Q: The target is a phage tail protein from Pseudomonadota, possibly a single domain of it: MDGASVDDLPVEALNGETVDQLVWRVLGRASPAVERVLAANPQIADAGQFLTLGQRVVIPAAARRPTTAPMTQLWT

The starting binder is an antibody Fv: VH: QVQLVQSGAEVKKPGASVKVSCKASGYSFLYQNFHWVRQAPGQRLEWMGDITGELGLTGYNQKFKGRVTITRDTSASTAYMELSSLRSEDTAVYYCARLLPNGSLSWGQGTLVTVSS VL: DIVMTQSPLSLPVTPGEPASISCRSRQSLLDSFGNNLLAWYLQKPGQSPQLLIYKASNRDSGVPDRFSGSGSGTDFTLKISRVEAEDVGVYYCFQPLHDPFTFGGGTKLEIK

The two are predicted to dock like this:
């Protein structure tokens, strides 16, 4: 837990923001980032759940973009 | 009412670097995601990469990775794109844009970068 | 990279006549919420691109209702019911779902 929690980043929700809107704003991507954020925040039922101003949402390292995508497979 | 104002046109020699700025006004900079797109003369639009305002997360089109660096200065409400090792084929209009929650881009005015010997 | 194929490449149109532009993506543009993440832009000569349609079928504020978007998954269409002179320019489709983000090759609409 200790090392993994350092890699997780808490962010705060804006008033009336849904989880998917927060993920777009913070991570700049929709899928699969939303699924990964939901998994890290079990108190949140689904991506359409409205959040309250300042509500803490944990952004796991796994939700941040992969460093190398399908491009490496194209060159092998 | 959001305005993205980019720095002025530049003329560079091959091998040099260029850094284009994009100042955002009318919205909280931290809540915006900034994208860079270029368009060579007569060519299609080409996505280069992005940076998120709050966390500073970056993504790059692999075509440009290694030559493109995208940064931001939150205190100046400004995003930057730096392209190094310039070649003549890098002559293009470079746009900054912000990504809206609806999945669309809202564009700056563009910055012409000309690379010539 | 997701190739976005537009057709036709060039579209000469008589004023007042309809126009139709196709955009095909090699991968589905449906996100996990059922939204088709496809936008249409018009770039008039010497200008930045301007948004016409987002999420495949939603007109941006101020876009005339003669513009409509349709399609789902991999096949999308932009229609102009009656082309006007101000509609000339290059039309691009755009997807922000899959990395890297990609644009279609463009469709140049001209008045003939």
């Amino acid at each position: 837990m200790d090392g993994a929690s350092v890699d997780d980043l808490p962010v705060e929700a804006l008033n009336g923001e849904t989880v998917d809107q927060l993920v777009w704003r913070v991570l700049g991507r929709a899928s699969p980032a939303v699924e990964r954020v939901l998994a890290a925040n079990p108190q949140i039922a689904d991506a359409g759940q409205f959040l309250t101003l300042g509500q803490r949402v944990v952004i796991p390292a796994a939700a941040r973009r992969p460093t190398t995508a399908p491009m490496t497979q194209l060159w092998t | 009412q959001v305005q993205l104002v980019q720095s002025g046109a530049e003329v560079k020699k091959p091998g040099a670097s260029v850094k284009v700025s994009c100042k955002a006004s009318g919205y909280s900079f931290l809540y915006q995601n900034f994208h860079w797109v270029r368009q060579a003369p007569g060519q299609r639009l080409e996505w280069m990469g992005d940076i998120t305002g709050e966390l500073g997360l970056t993504g790059y089109n692999q075509k440009f990775k290694g030559r493109v660096t995208i940064t931001r200065d939150t205190s100046a409400s400004t995003a930057y794109m730096e392209l190094s090792s310039l070649r003549s084929e890098d002559t293009a209009v470079y746009y900054c844009a912000r990504l809206l929650p609806n999945g669309s881009l809202s564009w700056g005015q563009g910055t012409l970068v000309t690379v010539s010997s | 990279d997701i190739v976005m194929t537009q057709s036709p490449l060039s579209l000469p149109v008589t004023p007042g006549e309809p126009a139709s532009i196709s955009c095909r993506s090699r991968q589905s543009l449906l996100d996990s919420f059922g939204n088709n993440l496809l936008a249409w832009y018009l770039q008039k000569p010497g200008q930045s691109p301007q948004l016409l349609i987002y999420k495949a079928s939603n007109r941006d504020s101020g876009v005339p209702d003669r513009f409509s978007g349709s399609g789902s998954g991999t096949d999308f269409t932009l229609k102009i019911s009656r082309v006007e002179a101000e509609d000339v320019g290059v039309y691009y489709c755009f997807q922000p779902l899959h990395d890297p983000f990609t644009f279609g090759g463009g469709t140049k609409l001209e008045i003939k």

Where do they meet?

A: Mainly along target residues W24 to R29, with V34, A47, R64 and R65 also involved. HC and LC mark the antibody's heavy and light chains, each numbered sequentially, and unlabelled residues are the target's. All structures and outcomes here are computed, not measured.

Q: What happens with HC L30K and LC L37Y?

A: This mutant is expected to enhance affinity and becomes the working design. In CDR-L1, the tyrosine keeps leucine's contact with W24 and also reaches A30, plausibly because its ring offers more surface. HC position 30 makes no lasting contact either way.

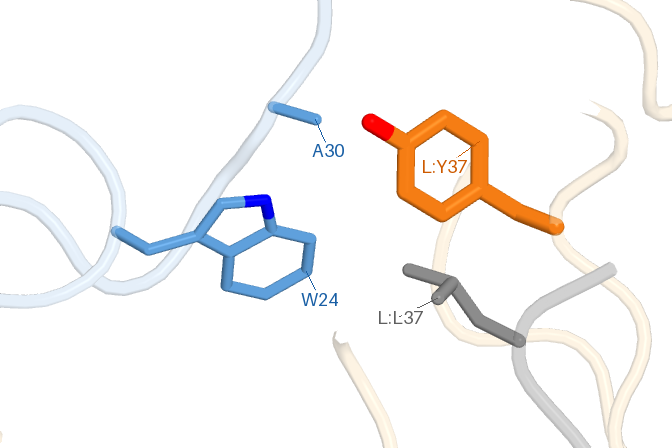
LC L37Y beside target W24 and A30, with the old side chain gray, the new one orange and target residues blue. The close-ups each come from a single predicted structure, whose polar contacts are dashed; the discussion ignores those that don't recur across predictions.

Q: And HC G56S, LC F33T and LC F101Y?

A: Predicted affinity falls. LC F33 lay against V34, E35, L38 and A47, whereas threonine, probably too small for this largely nonpolar patch, only grazes E35. LC Y101 loses the contact with R29, HC position 56 stays off the target, and the binder shifts.

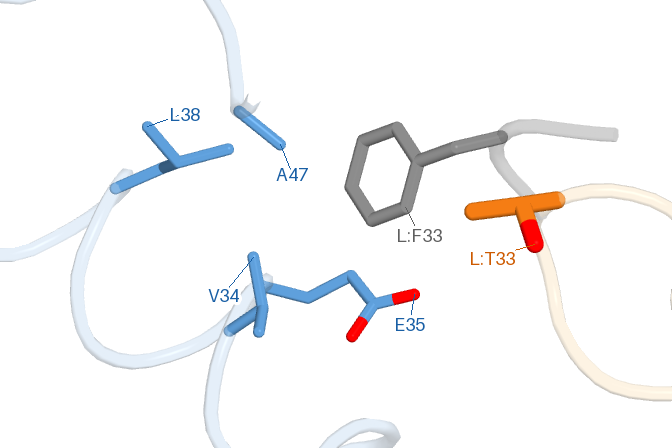
LC F33T with target V34, E35, L38 and A47.

Q: What about HC D50Q with HC T52M, in CDR-H2?

A: A large reduction in affinity is expected. HC D50 formed salt bridges with R29 and R65, and HC T52 rested on L27. Neutral glutamine cannot replace that charge pairing, but the mutant has no reliable modelled placement, so the cause is uncertain.

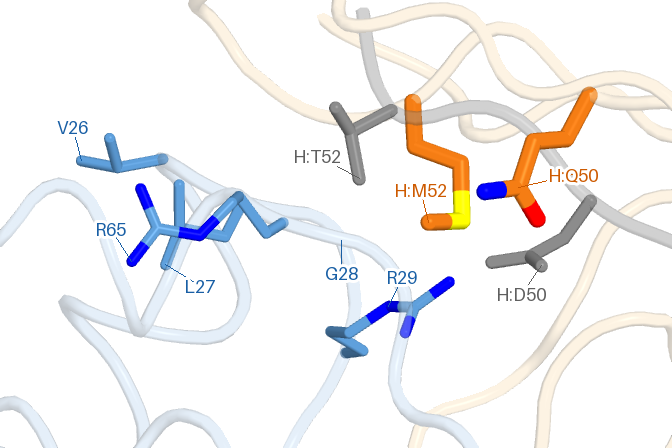
HC T52M and HC D50Q with target V26 to R29 and R65.

Q: How do LC L97V and LC D99S fare, in CDR-L3?

A: They are expected to reduce affinity sharply. Serine gives up LC D99's salt bridge to R29, the likelier cost, while valine loses only faint contacts with A30 and S31.

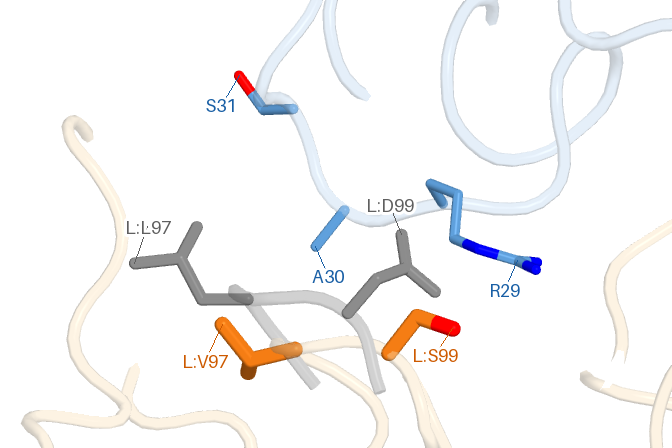
LC D99S and LC L97V with target R29, A30 and S31.

Q: HC Y31E together with LC Y37M?

A: Affinity is expected to drop. In CDR-H1, glutamate still lies against L14 and R25 as tyrosine did. Methionine, however, loses W24 and A30, suggesting that a flexible chain substitutes poorly for the ring.

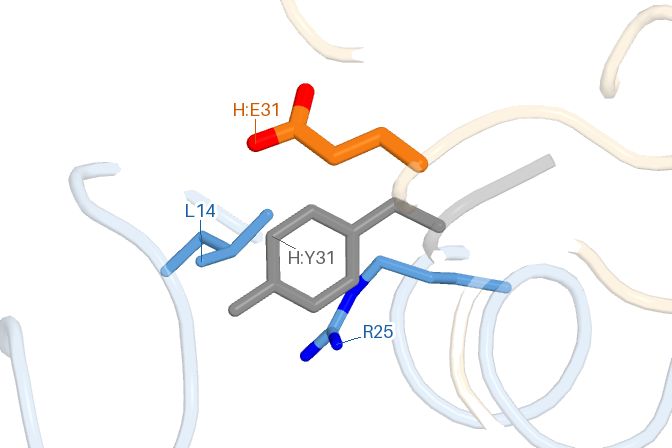
HC Y31E with target L14 and R25.

Q: What of HC E54L, HC N102F and LC H98E?

A: The trio is expected to enhance affinity, and all three swaps enter the working design. HC position 54 trades a salt bridge with R25 for nonpolar contact with V26. In CDR-H3, phenylalanine settles against D20 and Q21, where asparagine had no steady partner. LC position 98 remains off the target. Elsewhere, LC Y37 gains a hydrogen bond to W24, and HC Y31 leaves L14 and R25. The new packing may outweigh the losses, though no single swap can be credited.

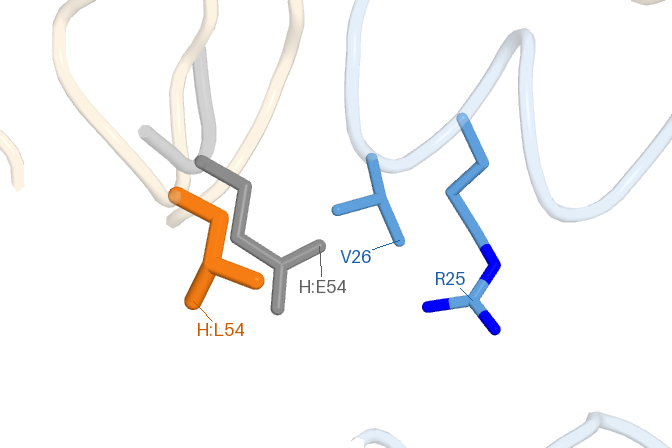
HC E54L with target R25 and V26.

Q: Suppose CDR-H2 takes HC D50G, HC T52P and HC L57A?

A: Expected affinity drops steeply. Glycine forfeits both arginine salt bridges, proline retains only a light touch on V26, and alanine meets P66 instead of L27. HC L55 makes new contacts, including a backbone hydrogen bond with V26, but these apparently cannot compensate.

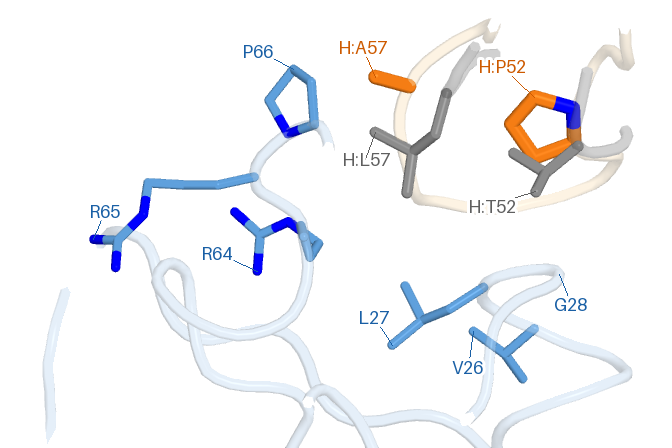
HC L57A and HC T52P with target V26 to G28 and R64 to P66.

Q: And HC G103V with LC Y37D?

A: That pair is expected to reduce affinity greatly. Short, charged aspartate loses tyrosine's hydrogen bond and packing, and valine loses glycine's slight contact with W24. HC L99 also leaves W24 as HC P101 and HC F102 move onto it, so the fit around the tryptophan seems disturbed.

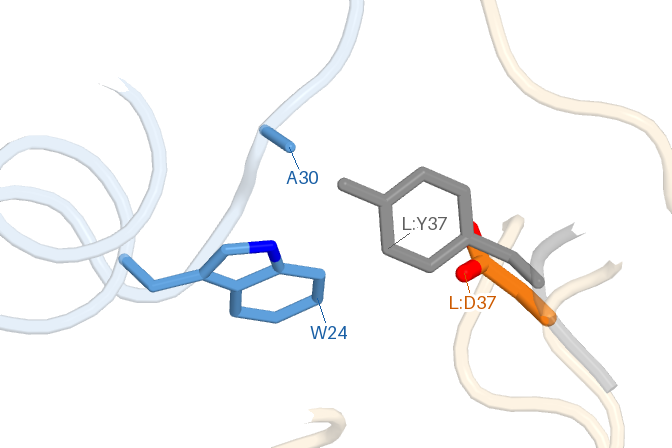
LC Y37D with target W24 and A30.

Q: What do HC L57F and LC S32D do?

A: They are expected to lower affinity. Phenylalanine lies on R64 and R65 rather than L27. LC S32 was hydrogen-bonded to E35, and aspartate puts a negative charge beside that glutamate, probably repelling it. LC Y37's hydrogen bond also disappears.

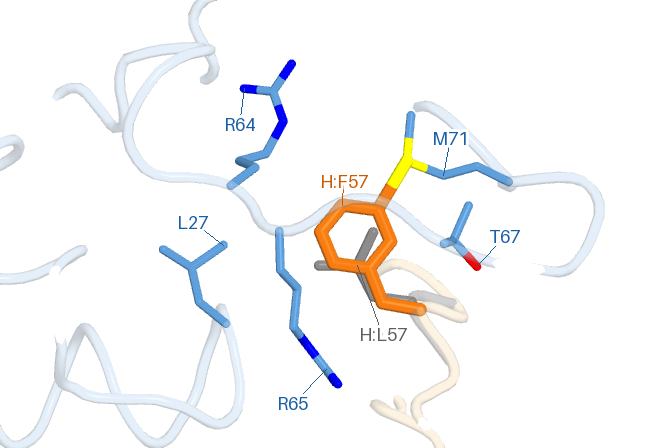
HC L57F with target L27, R64, R65, T67 and M71.

Q: How about HC L54I, HC L55G and LC D99E?

A: A major loss of affinity is predicted. Isoleucine keeps V26 and glutamate keeps the R29 salt bridge, but glycine has no side chain to cover L9 and V26. That gap may explain why the binder shifts, separating HC D50 from R65 and HC L57 from L27.

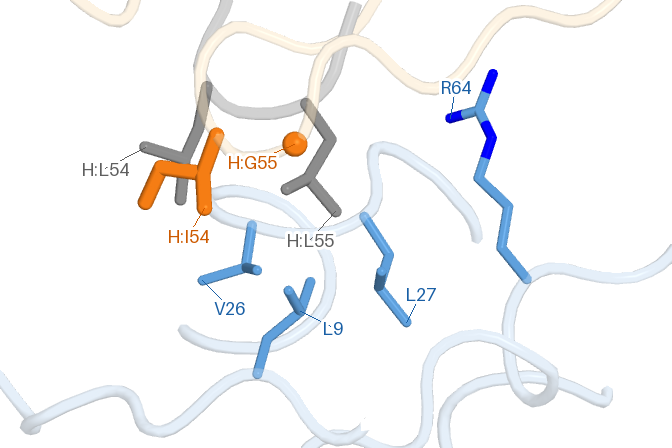
HC L55G and HC L54I with target L9, V26, L27 and R64.

Q: And HC L57F paired with LC L97T?

A: This too is expected to reduce affinity. The ring again abandons L27 for R64, while threonine loses just a faint touch on S31. LC Y37's hydrogen bond goes as well. Both mutants carrying HC F57 suggest that leucine suits L27 better, though neither isolates the swap.

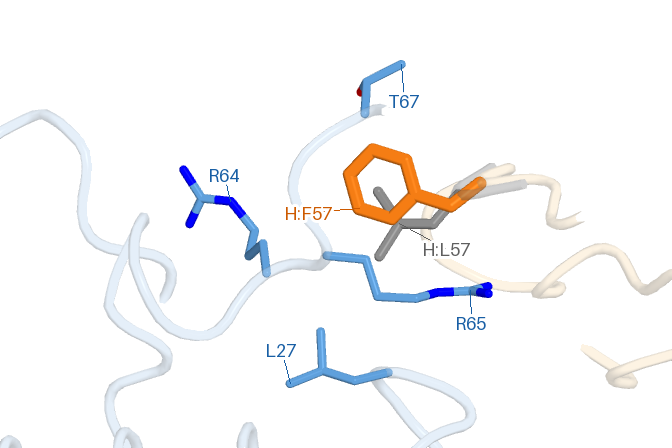
HC L57F with target L27, R64, R65 and T67.

Q: What comes of HC N33Y, HC L55F and LC F33W?

A: Predicted affinity falls a long way, and the binder shifts. HC N33, in CDR-H1, hydrogen-bonded to the backbone of W24 and R25, which tyrosine merely brushes. LC W33 retains only A47 from its patch. HC F55 keeps L9 and V26 and adds V11, but the combined bulk may be too much.

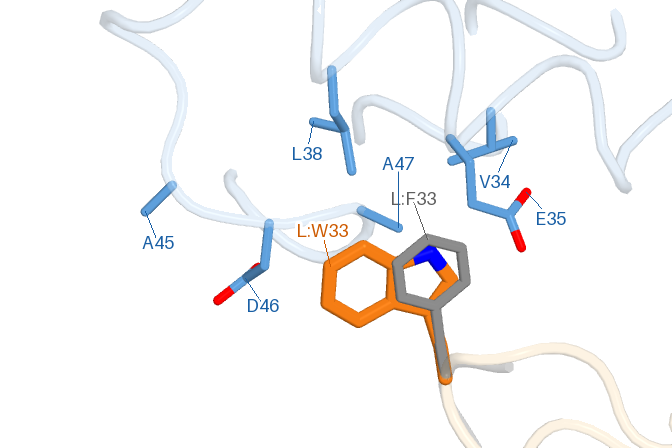
LC F33W with target V34, E35, L38 and A45 to A47.

Q: HC D50E with HC G103Y?

A: Together they are expected to reduce affinity severely. No dependable complex emerges, so the contacts cannot say why. Glutamate keeps the charge but may be too long for R29 and R65, or tyrosine may crowd W24.

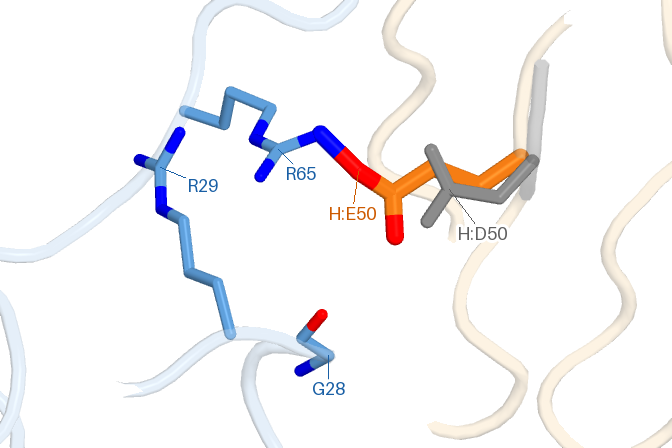
HC D50E with target G28, R29 and R65.

Q: What about HC T52S and HC L57G?

A: The expectation is lower affinity. Serine skims the target much as threonine did. Glycine makes a backbone hydrogen bond to R65 but leaves L27 uncovered, which looks like a poor exchange.

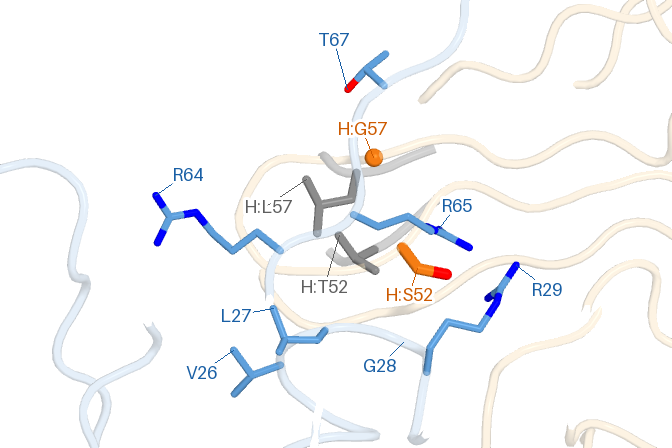
HC L57G and HC T52S with target V26 to R29, R64, R65 and T67.

Q: And HC L99I, HC F102N and LC Y37L?

A: These are expected to reduce affinity markedly. Isoleucine still rests on W24, but asparagine loses D20 and Q21, and leucine scarcely reaches W24 and A30. The binder shifts, and a new salt bridge from LC K55 to D20 apparently cannot offset losing both rings.

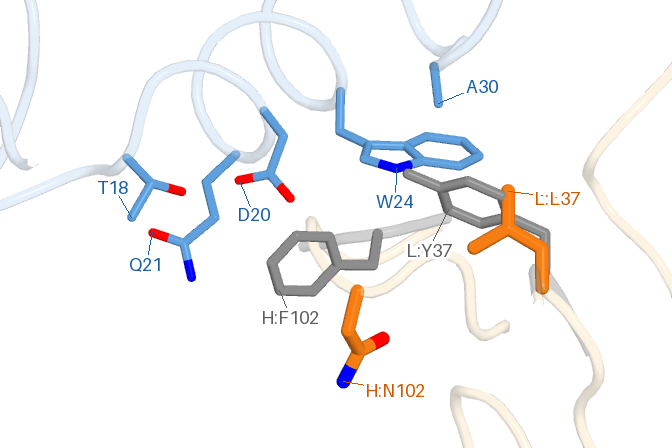
LC Y37L and HC F102N with target T18, D20, Q21, W24 and A30.

Q: How do HC T52D, HC F102Y and LC Y37L compare?

A: Expected affinity is far below the working design's. HC Y102 keeps its packing and adds W24 and a hydrogen bond to D20, but LC L37 loses tyrosine's hold on W24. Aspartate only grazes V26 and R65. The binder shifts, parting HC L57 from L27 and LC S32 from E35, and these losses may mask any local gain.

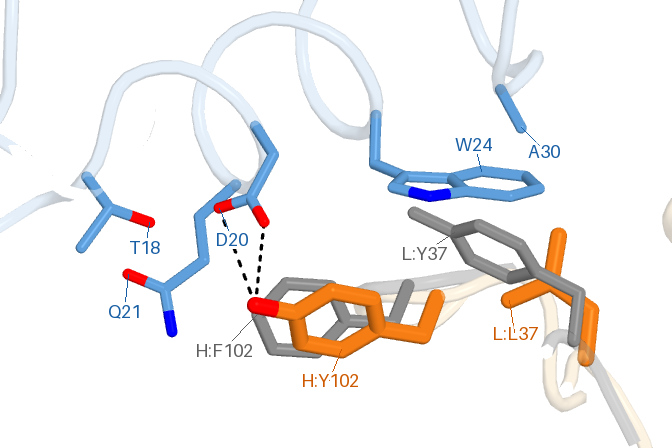
HC F102Y and LC Y37L with target T18, D20, Q21, W24 and A30.

Q: What about just HC F102N and LC Y37L?

A: They are expected to reduce affinity, though less than with HC L99I included. Again the packing on D20 and Q21 and the hydrogen bond to W24 vanish. The comparison suggests that HC position 99 prefers leucine, perhaps because isoleucine's branching alters the fit against W24.

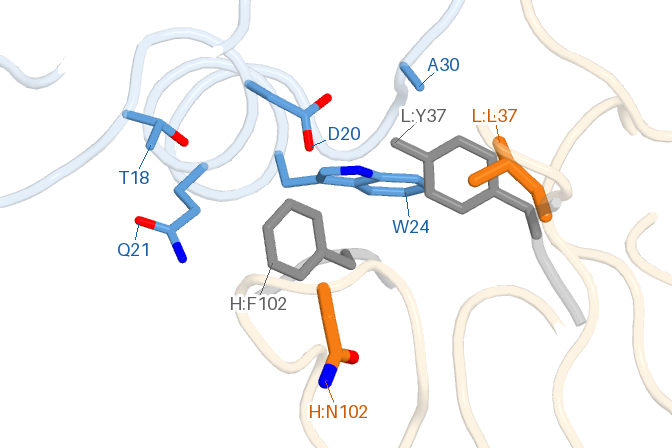
LC Y37L and HC F102N with target T18, D20, Q21, W24 and A30.

Q: And HC T52L, HC G59E and LC F33W?

A: A decline in affinity is expected. HC L52 packs against L27, possibly displacing HC L57, which loses that contact. Glutamate only brushes R29, forming no salt bridge. Tryptophan keeps V34, E35 and L38 but misses A47. HC L55 also loses L9, and LC S32 its hydrogen bond.

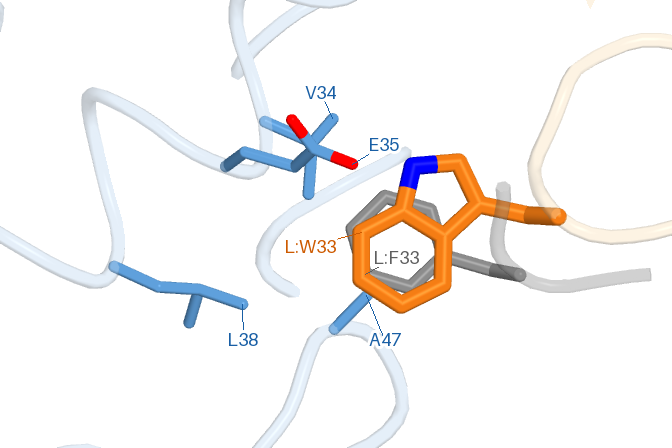
LC F33W with target V34, E35, L38 and A47.

Q: Which design comes out best?

A: The working design, carrying HC L30K, HC E54L, HC N102F, LC L37Y and LC H98E. It is expected to enhance affinity over the start, and its modelled interface is moderately confident. Its sequence is: VH: QVQLVQSGAEVKKPGASVKVSCKASGYSFKYQNFHWVRQAPGQRLEWMGDITGLLGLTGYNQKFKGRVTITRDTSASTAYMELSSLRSEDTAVYYCARLLPFGSLSWGQGTLVTVSS VL: DIVMTQSPLSLPVTPGEPASISCRSRQSLLDSFGNNYLAWYLQKPGQSPQLLIYKASNRDSGVPDRFSGSGSGTDFTLKISRVEAEDVGVYYCFQPLEDPFTFGGGTKLEIK

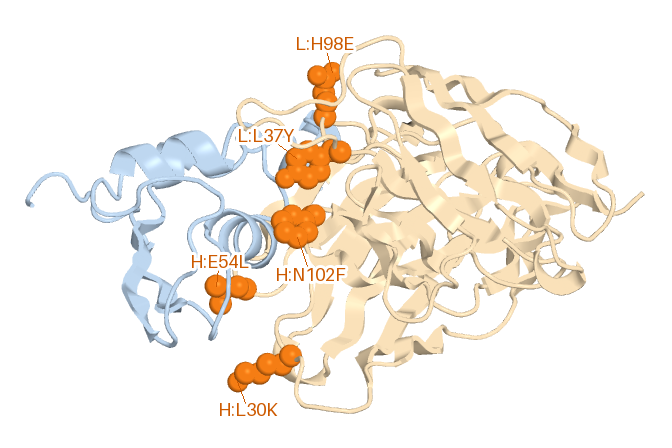
The final complex, with the target pale blue, the binder pale orange and side chains that differ from the start as orange spheres.

Q: So what does this target want from a binder?

A: The predictions favor surrounding W24 with tyrosine at LC 37, leucine at HC 99 and phenylalanine at LC 101, while asparagine at HC 33 bonds to the backbone of W24 and R25. Aspartates at HC 50 and LC 99 pair with R29, the former also with R65. Leucines at HC 54, 55 and 57 cover L9, V26 and L27. Phenylalanine suits LC 33, over V34, L38 and A47, and HC 102, against D20 and Q21.

Since the swaps came in groups, these preferences are inferences. The predictions argue against removing those acids, stripping away the nonpolar side chains, adding bulk at HC 57, HC 103 or LC 33, and replacing serine at LC 32 with a negative charge beside E35.